The target is a nucleoid-associated protein from green plants (Viridiplantae), possibly a single domain of it.

Target sequence: MNPFGNMGNLMENLKKAQAMVQVEAAKVQEELANTDFDGYSADETVRVVMSGNQEPRTVEITQEAYDQGVEKLNQLVAEAMKEAHLKSVDGMKARMRQLASNLGMPAPPQ

Starting binder sequence: GLSPAERRRADLQKQLRQGQAFAAGLDALIAQLAQLVRQSKNPLPFEQLKEEVQAHARKVKRAIDQIREKLRQ

Structure prediction before any mutation:
Amino acid sequence: MNPFGNMGNLMENLKKAQAMVQVEAAKVQEELANTDFDGYSADETVRVVMSGNQEPRTVEITQEAYDQGVEKLNQLVAEAMKEAHLKSVDGMKARMRQLASNLGMPAPPQ
Amino acid sequence: GLSPAERRRADLQKQLRQGQAFAAGLDALIAQLAQLVRQSKNPLPFEQLKEEVQAHARKVKRAIDQIREKLRQ
Repeated sequence: MNPFGNMGNLMENLKKAQAMVQVEAAKVQEELANTDFDGYSADETVRVVMSGNQEPRTVEITQEAYDQGVEKLNQLVAEAMKEAHLKSVDGMKARMRQLASNLGMPAPPQ
Repeated sequence: GLSPAERRRADLQKQLRQGQAFAAGLDALIAQLAQLVRQSKNPLPFEQLKEEVQAHARKVKRAIDQIREKLRQ
């Protein structure tokens, strides 16, 4: 079996990707910047929002969280940030896989 | 005409040339993405895309190595 048997099609897709990568990358950058991901502390009293580019947007602290004191509040904010960051990174990775596919990246040769 | 062994070797040599051309193209795309990473205010999305293309390139290069081994036999 020839792992490169569809070479004409593969090379054409690669040339298209090379010509379009800067435009596609800029488009994805804008899309991620306009997509929000949130995270909550385990007790759901603090919420943090980040964009798909991991840019912080908002921190929302309830009176309940505030009343628990500064050391607990620090922990709750860190929990919310960790979740928002993980969601943001996961969302970005999923978008990048889709973009690689759209640029015509072939199935791996056997 | 070619013997069966000569035909098999010619086919493997064609596959090798095709694979090497594709790998070179993937390497060029990786270089473009590396430039985008250096130019970008937020390079993380471009770094992720570059990593995906690099993963494809590694698979292609492993296939090339397998073809080279068959040609040594």

All structures and binding effects described here are computed, not measured.

## Position 21

Q: If you try leucine in place of the binder's Ala21, what do you anticipate for binding?

A: Essentially no predicted change. Both side chains, on the first helix, only graze the target's Met11, so the added bulk seems to find little to grip. The starting design remains the template, the best design so far, on which the next variant is built.

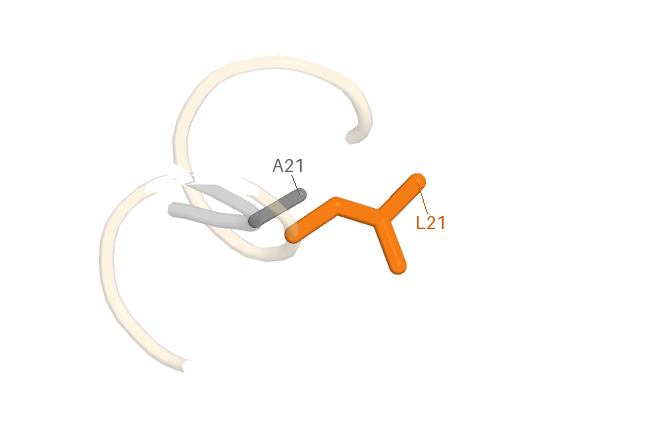
Leucine in place of Ala21, with no target residue near enough to draw; close-ups show old side chains gray, new ones orange and target residues blue. Here and below, any dashes link polar atoms that lie close in one sampled model; the text follows the consensus of the predictions, so the two can differ.

## Position 48

Q: Is a binder with valine in place of Gln48 expected to keep, gain or lose binding?

A: It is expected to gain. On the second helix, valine retains glutamine's contacts with the target's Lys93 and Met96 and adds Met92. A nonpolar side chain probably suits these methionines better than an amide does. Val48 joins the template.

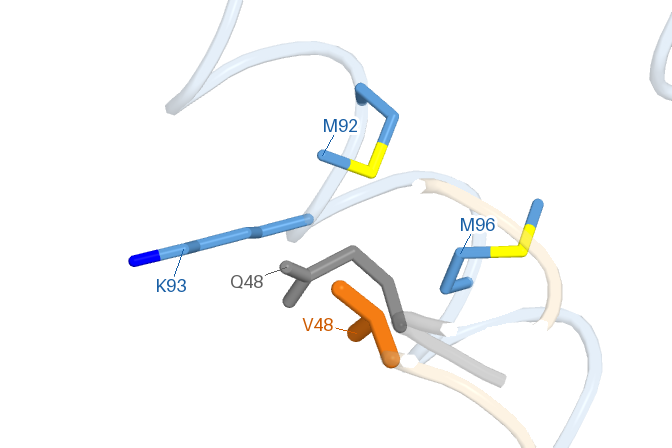
Valine in place of Gln48, with the target's Met92, Lys93 and Met96.

## Position 26

Q: Before I order methionine in place of Leu26, does it hurt binding?

A: No, the prediction is neutral. This first-helix position keeps the target's Leu14 but gives up Met105, which the binder's Leu29 picks up, perhaps in compensation. The template keeps Leu26.

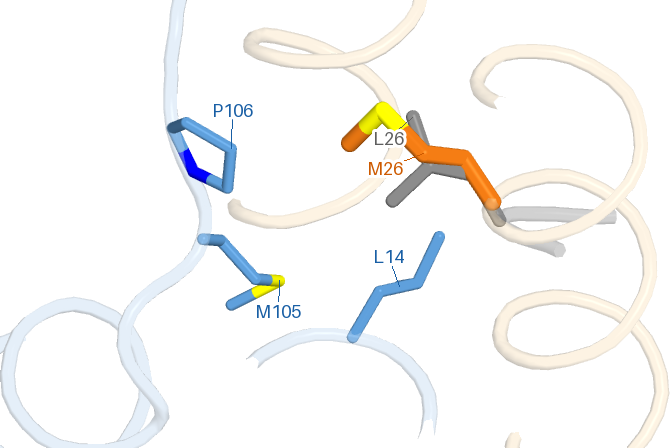
Methionine in place of Leu26, with the target's Leu14, Met105 and Pro106.

## Glutamine at position 22

Q: What would you anticipate from glutamine in place of Phe22?

A: Little change in modelled binding. The first-helix ring lies against the target's Met7, Leu10, Met11 and Leu14, whereas glutamine meets Pro106 instead. New contacts elsewhere, with the target's Pro3, Pro108 and Pro109, may offset the lost packing. Phe22 stays.

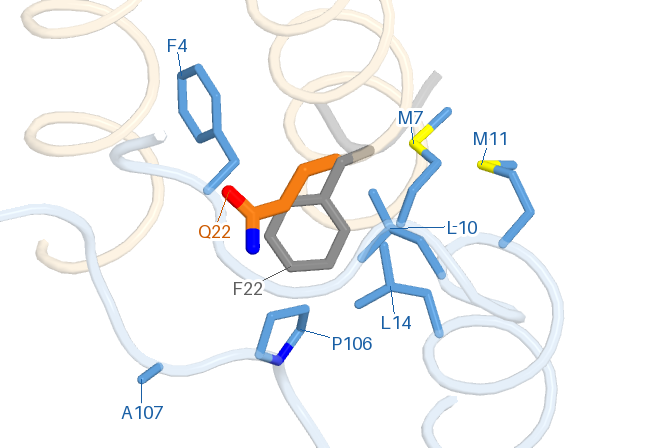
Glutamine in place of Phe22, with target residues including Met7, Leu10, Met11, Leu14 and Pro106.

## Leucine at position 22

Q: Does leucine in place of Phe22 keep, gain or lose binding?

A: It is predicted to keep it. Leucine holds the target's Met7 and Met11 and trades Leu10 and Leu14 for Phe4, apparently an even exchange of hydrophobic partners. The template is unchanged.

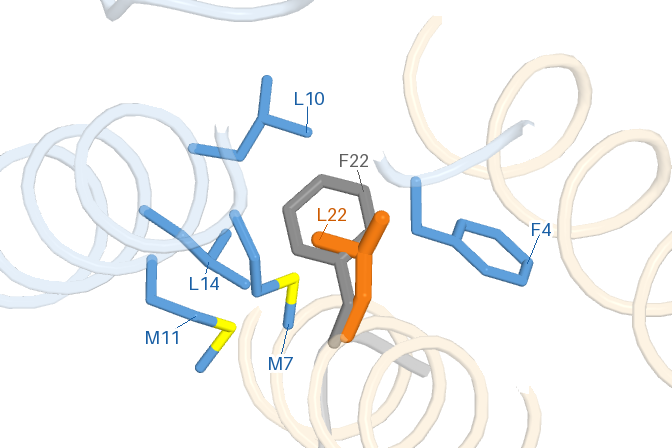
Leucine in place of Phe22, with the target's Phe4, Met7, Leu10, Met11 and Leu14.

## Tyrosine at position 22

Q: Does tyrosine in place of Phe22 hurt binding?

A: No, it is predicted to help. Tyrosine stays against the target's Leu10, Met11 and Leu14 but leaves Met7, and the binder's Leu26 parts from Leu14. No hydrogen bond to the target appears for the new hydroxyl, so the contacts leave the gain unexplained. Tyr22 is carried forward.

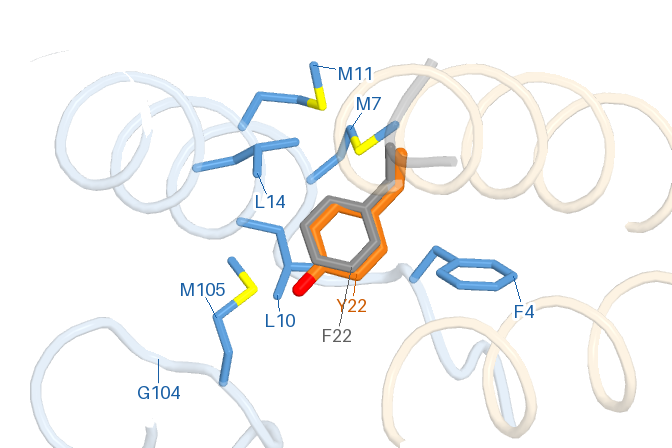
Tyrosine in place of Phe22, with target residues including Met7, Leu10, Met11 and Leu14.

## Position 59

Q: What outcome do you expect from histidine in place of Lys59?

A: A computed improvement. Lysine has no lasting partner from this second-helix site, while histidine rests on Pro108 in a target loop. A compact ring may settle against proline more readily than a flexible, charged chain. His59 enters the template.

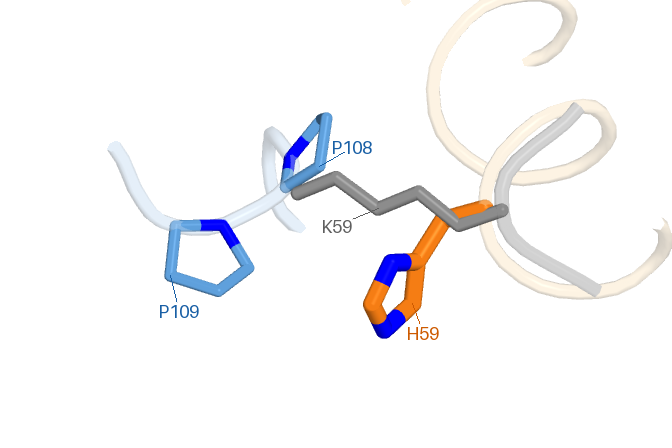
Histidine in place of Lys59, with the target's Pro108 and Pro109.

## Position 56

Q: Should serine in place of His56 keep, gain or lose binding?

A: It is predicted to lose a great deal. Histidine, on the second helix, lies against the target's Met105 and Pro106. Serine hydrogen-bonds to the Pro106 backbone but gives up that packing, and the binder also loses contacts with the target's Ala100 and Phe4. The ring's bulk probably helps seat the target loop. His56 stays.

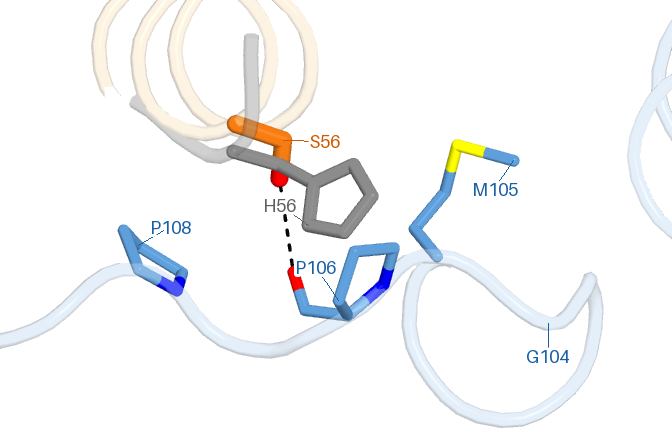
Serine in place of His56, with the target's Gly104, Met105, Pro106 and Pro108.

## Position 29

Q: Before phenylalanine in place of Leu29 goes on the order sheet, does binding suffer?

A: No, modelled binding improves. From the first helix, both residues touch the target's Leu14, Ala17, Gln18, Val21 and Met105. With the partners unchanged, the larger ring may simply fill this mostly nonpolar patch better. The template takes Phe29.

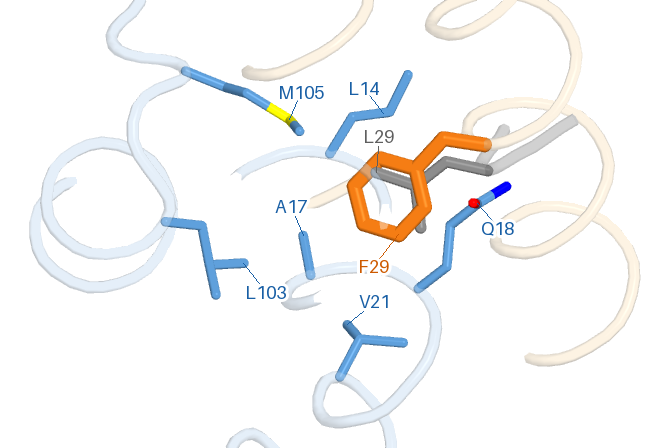
Phenylalanine in place of Leu29, with the target's Leu14, Ala17, Gln18, Val21, Leu103 and Met105.

## Positions 29 and 52

Q: What do you anticipate from leucine in place of Phe29 together with alanine in place of Glu52?

A: A predicted decline. Leucine keeps the ring's partners, but alanine, on the second helix, loses the salt bridge to the target's Arg97 and most contact with Arg97 and Ala100. Undoing the previous gain could itself explain the decline, so the salt bridge's worth is uncertain. Neither mutation is kept.

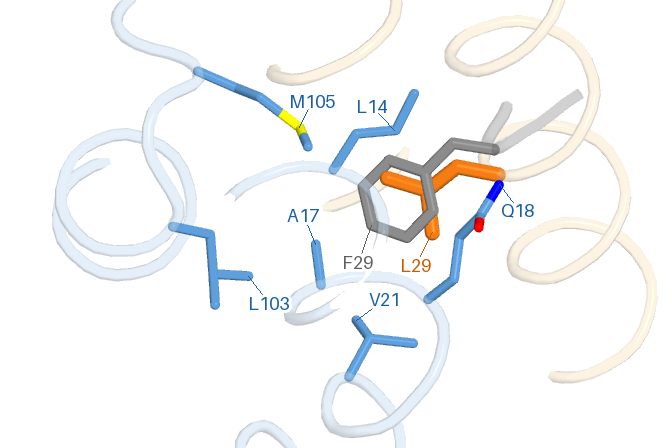
Leucine in place of Phe29, with target residues including Leu14, Val21 and Met105.

## Position 44

Q: Is alanine in place of Leu44 likely to keep, gain or lose binding?

A: It is expected to keep it. Leucine, early in the second helix, leans on the target's Met92, which alanine hardly reaches, suggesting that this contact contributes little. The template retains Leu44.

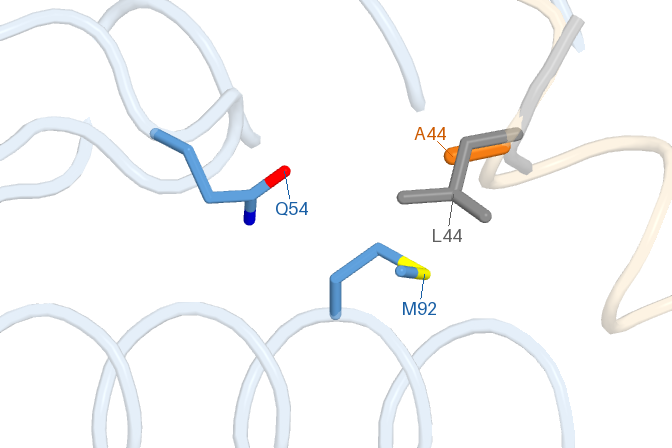
Alanine in place of Leu44, with the target's Gln54 and Met92.

## Position 45

Q: Would phenylalanine in place of Pro45 hurt binding?

A: Yes, predicted binding suffers. Phenylalanine keeps proline's target partners, Gln29, Met92 and Met96, and adds Ala25, Val28 and Leu32. However, the binder's Val48, Ala55 and His56 each lose a contact. The bulky ring may shift the second helix, or proline may better suit the start of that helix. Pro45 stays.

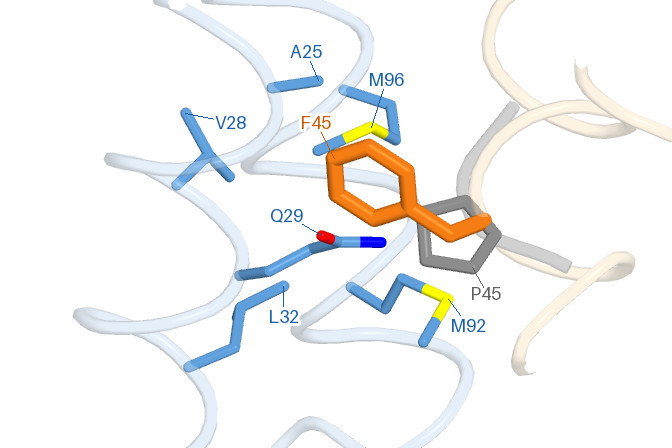
Phenylalanine in place of Pro45, with the target's Ala25, Val28, Gln29, Leu32, Met92 and Met96.

## Position 63

Q: If you try glutamine in place of Ala63, what happens?

A: Essentially nothing changes in computed binding. Alanine, on the second helix, brushes the target's Phe4, while glutamine reaches the neighbouring Pro3 to no evident benefit. The template keeps Ala63.

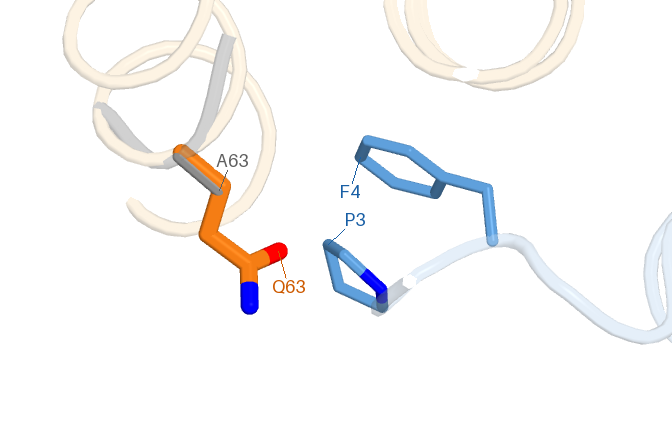
Glutamine in place of Ala63, with the target's Pro3 and Phe4.

## Position 33

Q: Does the variant with isoleucine in place of Leu33 keep, gain or lose binding?

A: It is predicted to keep it. Leucine touches the target's Val21 from the first helix and isoleucine makes no consistent contact, so that interaction seems dispensable. Leu33 remains.

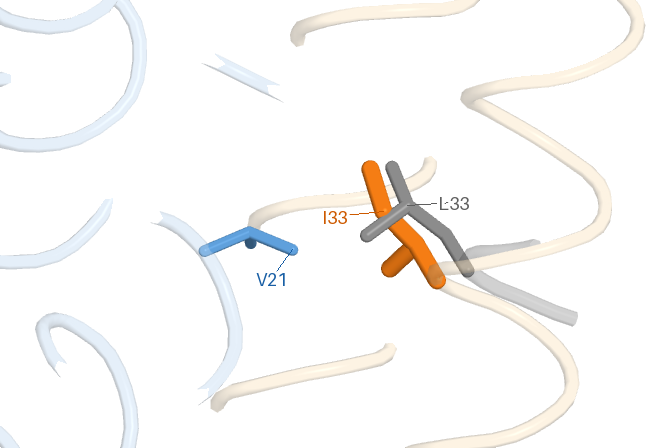
Isoleucine in place of Leu33, with the target's Val21.

## Positions 18 and 46

Q: Before I order isoleucine in place of the binder's Gln18 plus leucine in place of Phe46, do they hurt binding?

A: No, together they are predicted to help. On the first helix, isoleucine gives up a hydrogen bond to the target's Asn2 but keeps Phe4 and Met7, which may prefer a nonpolar neighbour. On the second, leucine only skims the target's Ala25, where phenylalanine packs. Neither mutation can be credited alone, and both enter the template.

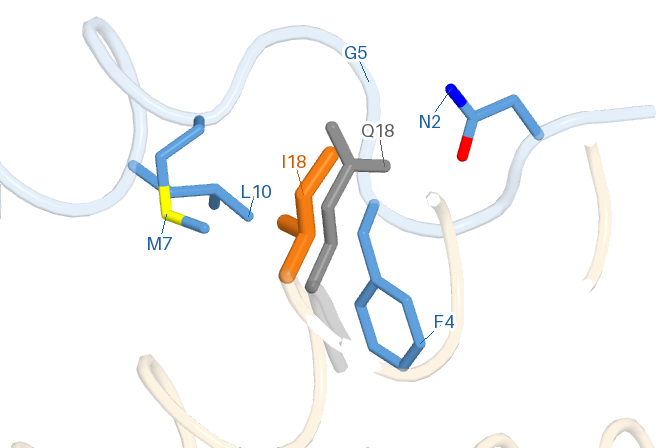
Isoleucine in place of Gln18, with the target's Asn2, Phe4, Gly5, Met7 and Leu10.

## Position 60

Q: What would you anticipate from threonine in place of Val60?

A: About the same predicted binding. Threonine has a similar branched shape and preserves this second-helix contact with the target's Phe4. The binder's Gln15 gains hydrogen bonds to the same target loop, without apparent advantage. Val60 stays.

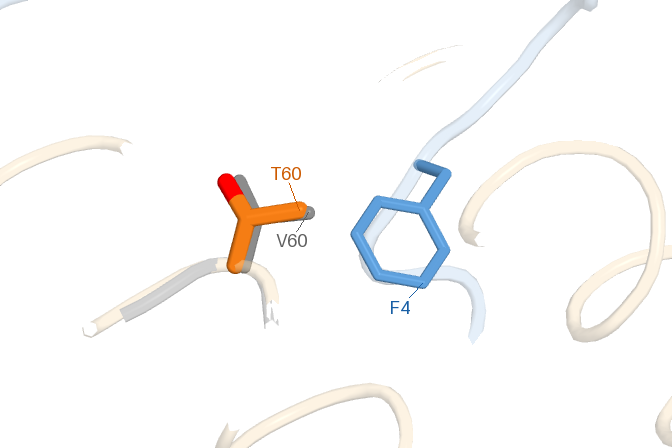
Threonine in place of Val60, with the target's Phe4.

## Positions 15 and 29

Q: With isoleucine in place of Gln15 and valine in place of Phe29, is binding kept, gained or lost?

A: It is expected to be kept. Both sit on the first helix. Isoleucine retains the target's Asn2 and adds Phe4, while valine holds the target's Gln18 and Met105 but loses Leu14, Ala17 and Val21. Gains at position 15 or elsewhere may mask a cost at 29, though this variant cannot separate them. Neither is adopted.

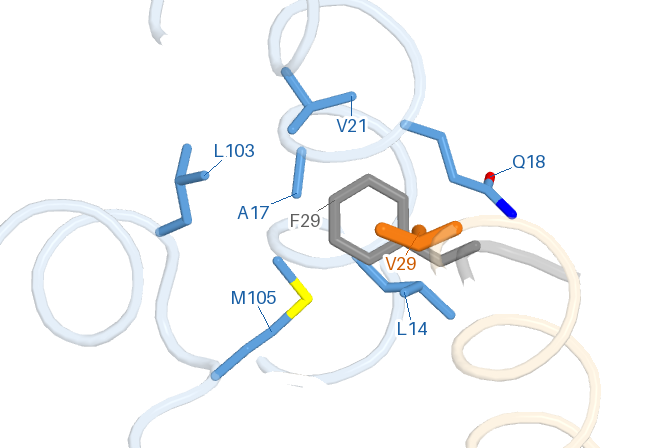
Valine in place of Phe29, with target residues including Leu14, Ala17, Gln18, Val21 and Met105.

## Position 36

Q: Does tyrosine in place of Leu36 harm binding?

A: No, the modelled effect is neutral. From the first helix, tyrosine keeps the target's Gln22 and adds Val21, while the binder's Gln32 loses its packing against the target's Gln18. These changes may cancel. Leu36 stays.

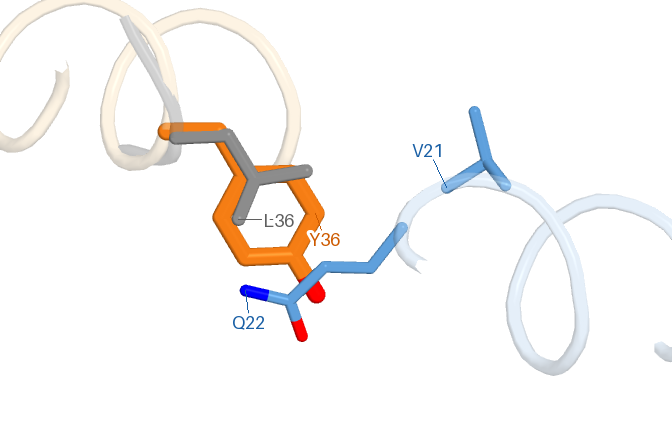
Tyrosine in place of Leu36, with the target's Val21 and Gln22.

## What the predictions favor

The best design carries Ile18, Tyr22, Phe29, Leu46, Val48 and His59, and is predicted to bind far better than the start.

Its sequence: GLSPAERRRADLQKQLRIGQAYAAGLDAFIAQLAQLVRQSKNPLPLEVLKEEVQAHARHVKRAIDQIREKLRQ

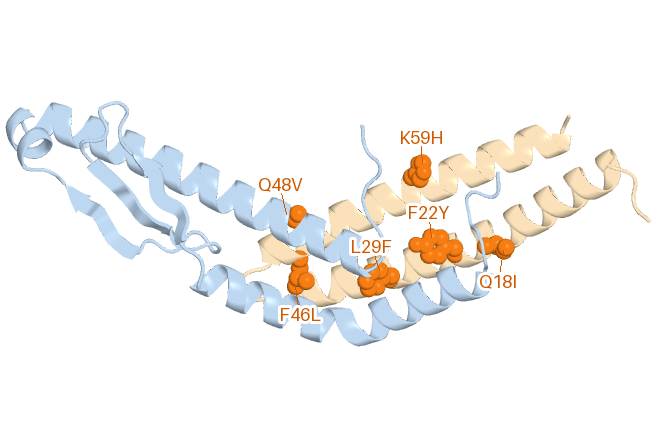
The final complex, with the target pale blue, the binder pale orange and side chains that differ from the start as orange spheres.

The predictions favor a largely nonpolar interface spread over both binder helices. On the first, they favor tyrosine at 22 against the target's Leu10, Met11 and Leu14, and phenylalanine over leucine at 29 among the target's Leu14, Val21 and Met105. Isoleucine at 18, beside the target's Phe4 and Met7, is supported only as a pair with leucine at 46.

On the second helix, they favor a compact hydrophobic residue at 48 against the target's Met92 and Met96, and histidine rings at 56 and 59 along the target loop from Met105 to Pro108. Keeping Glu52 opposite the target's Arg97 is prudent, though its effect is never isolated.

Binder positions 21, 26, 33, 36, 44, 60 and 63 tolerate the mutations tried without benefiting. The changes to avoid are phenylalanine at 45, where extra local contact comes with weaker predicted binding, and above all shrinking His56 to serine.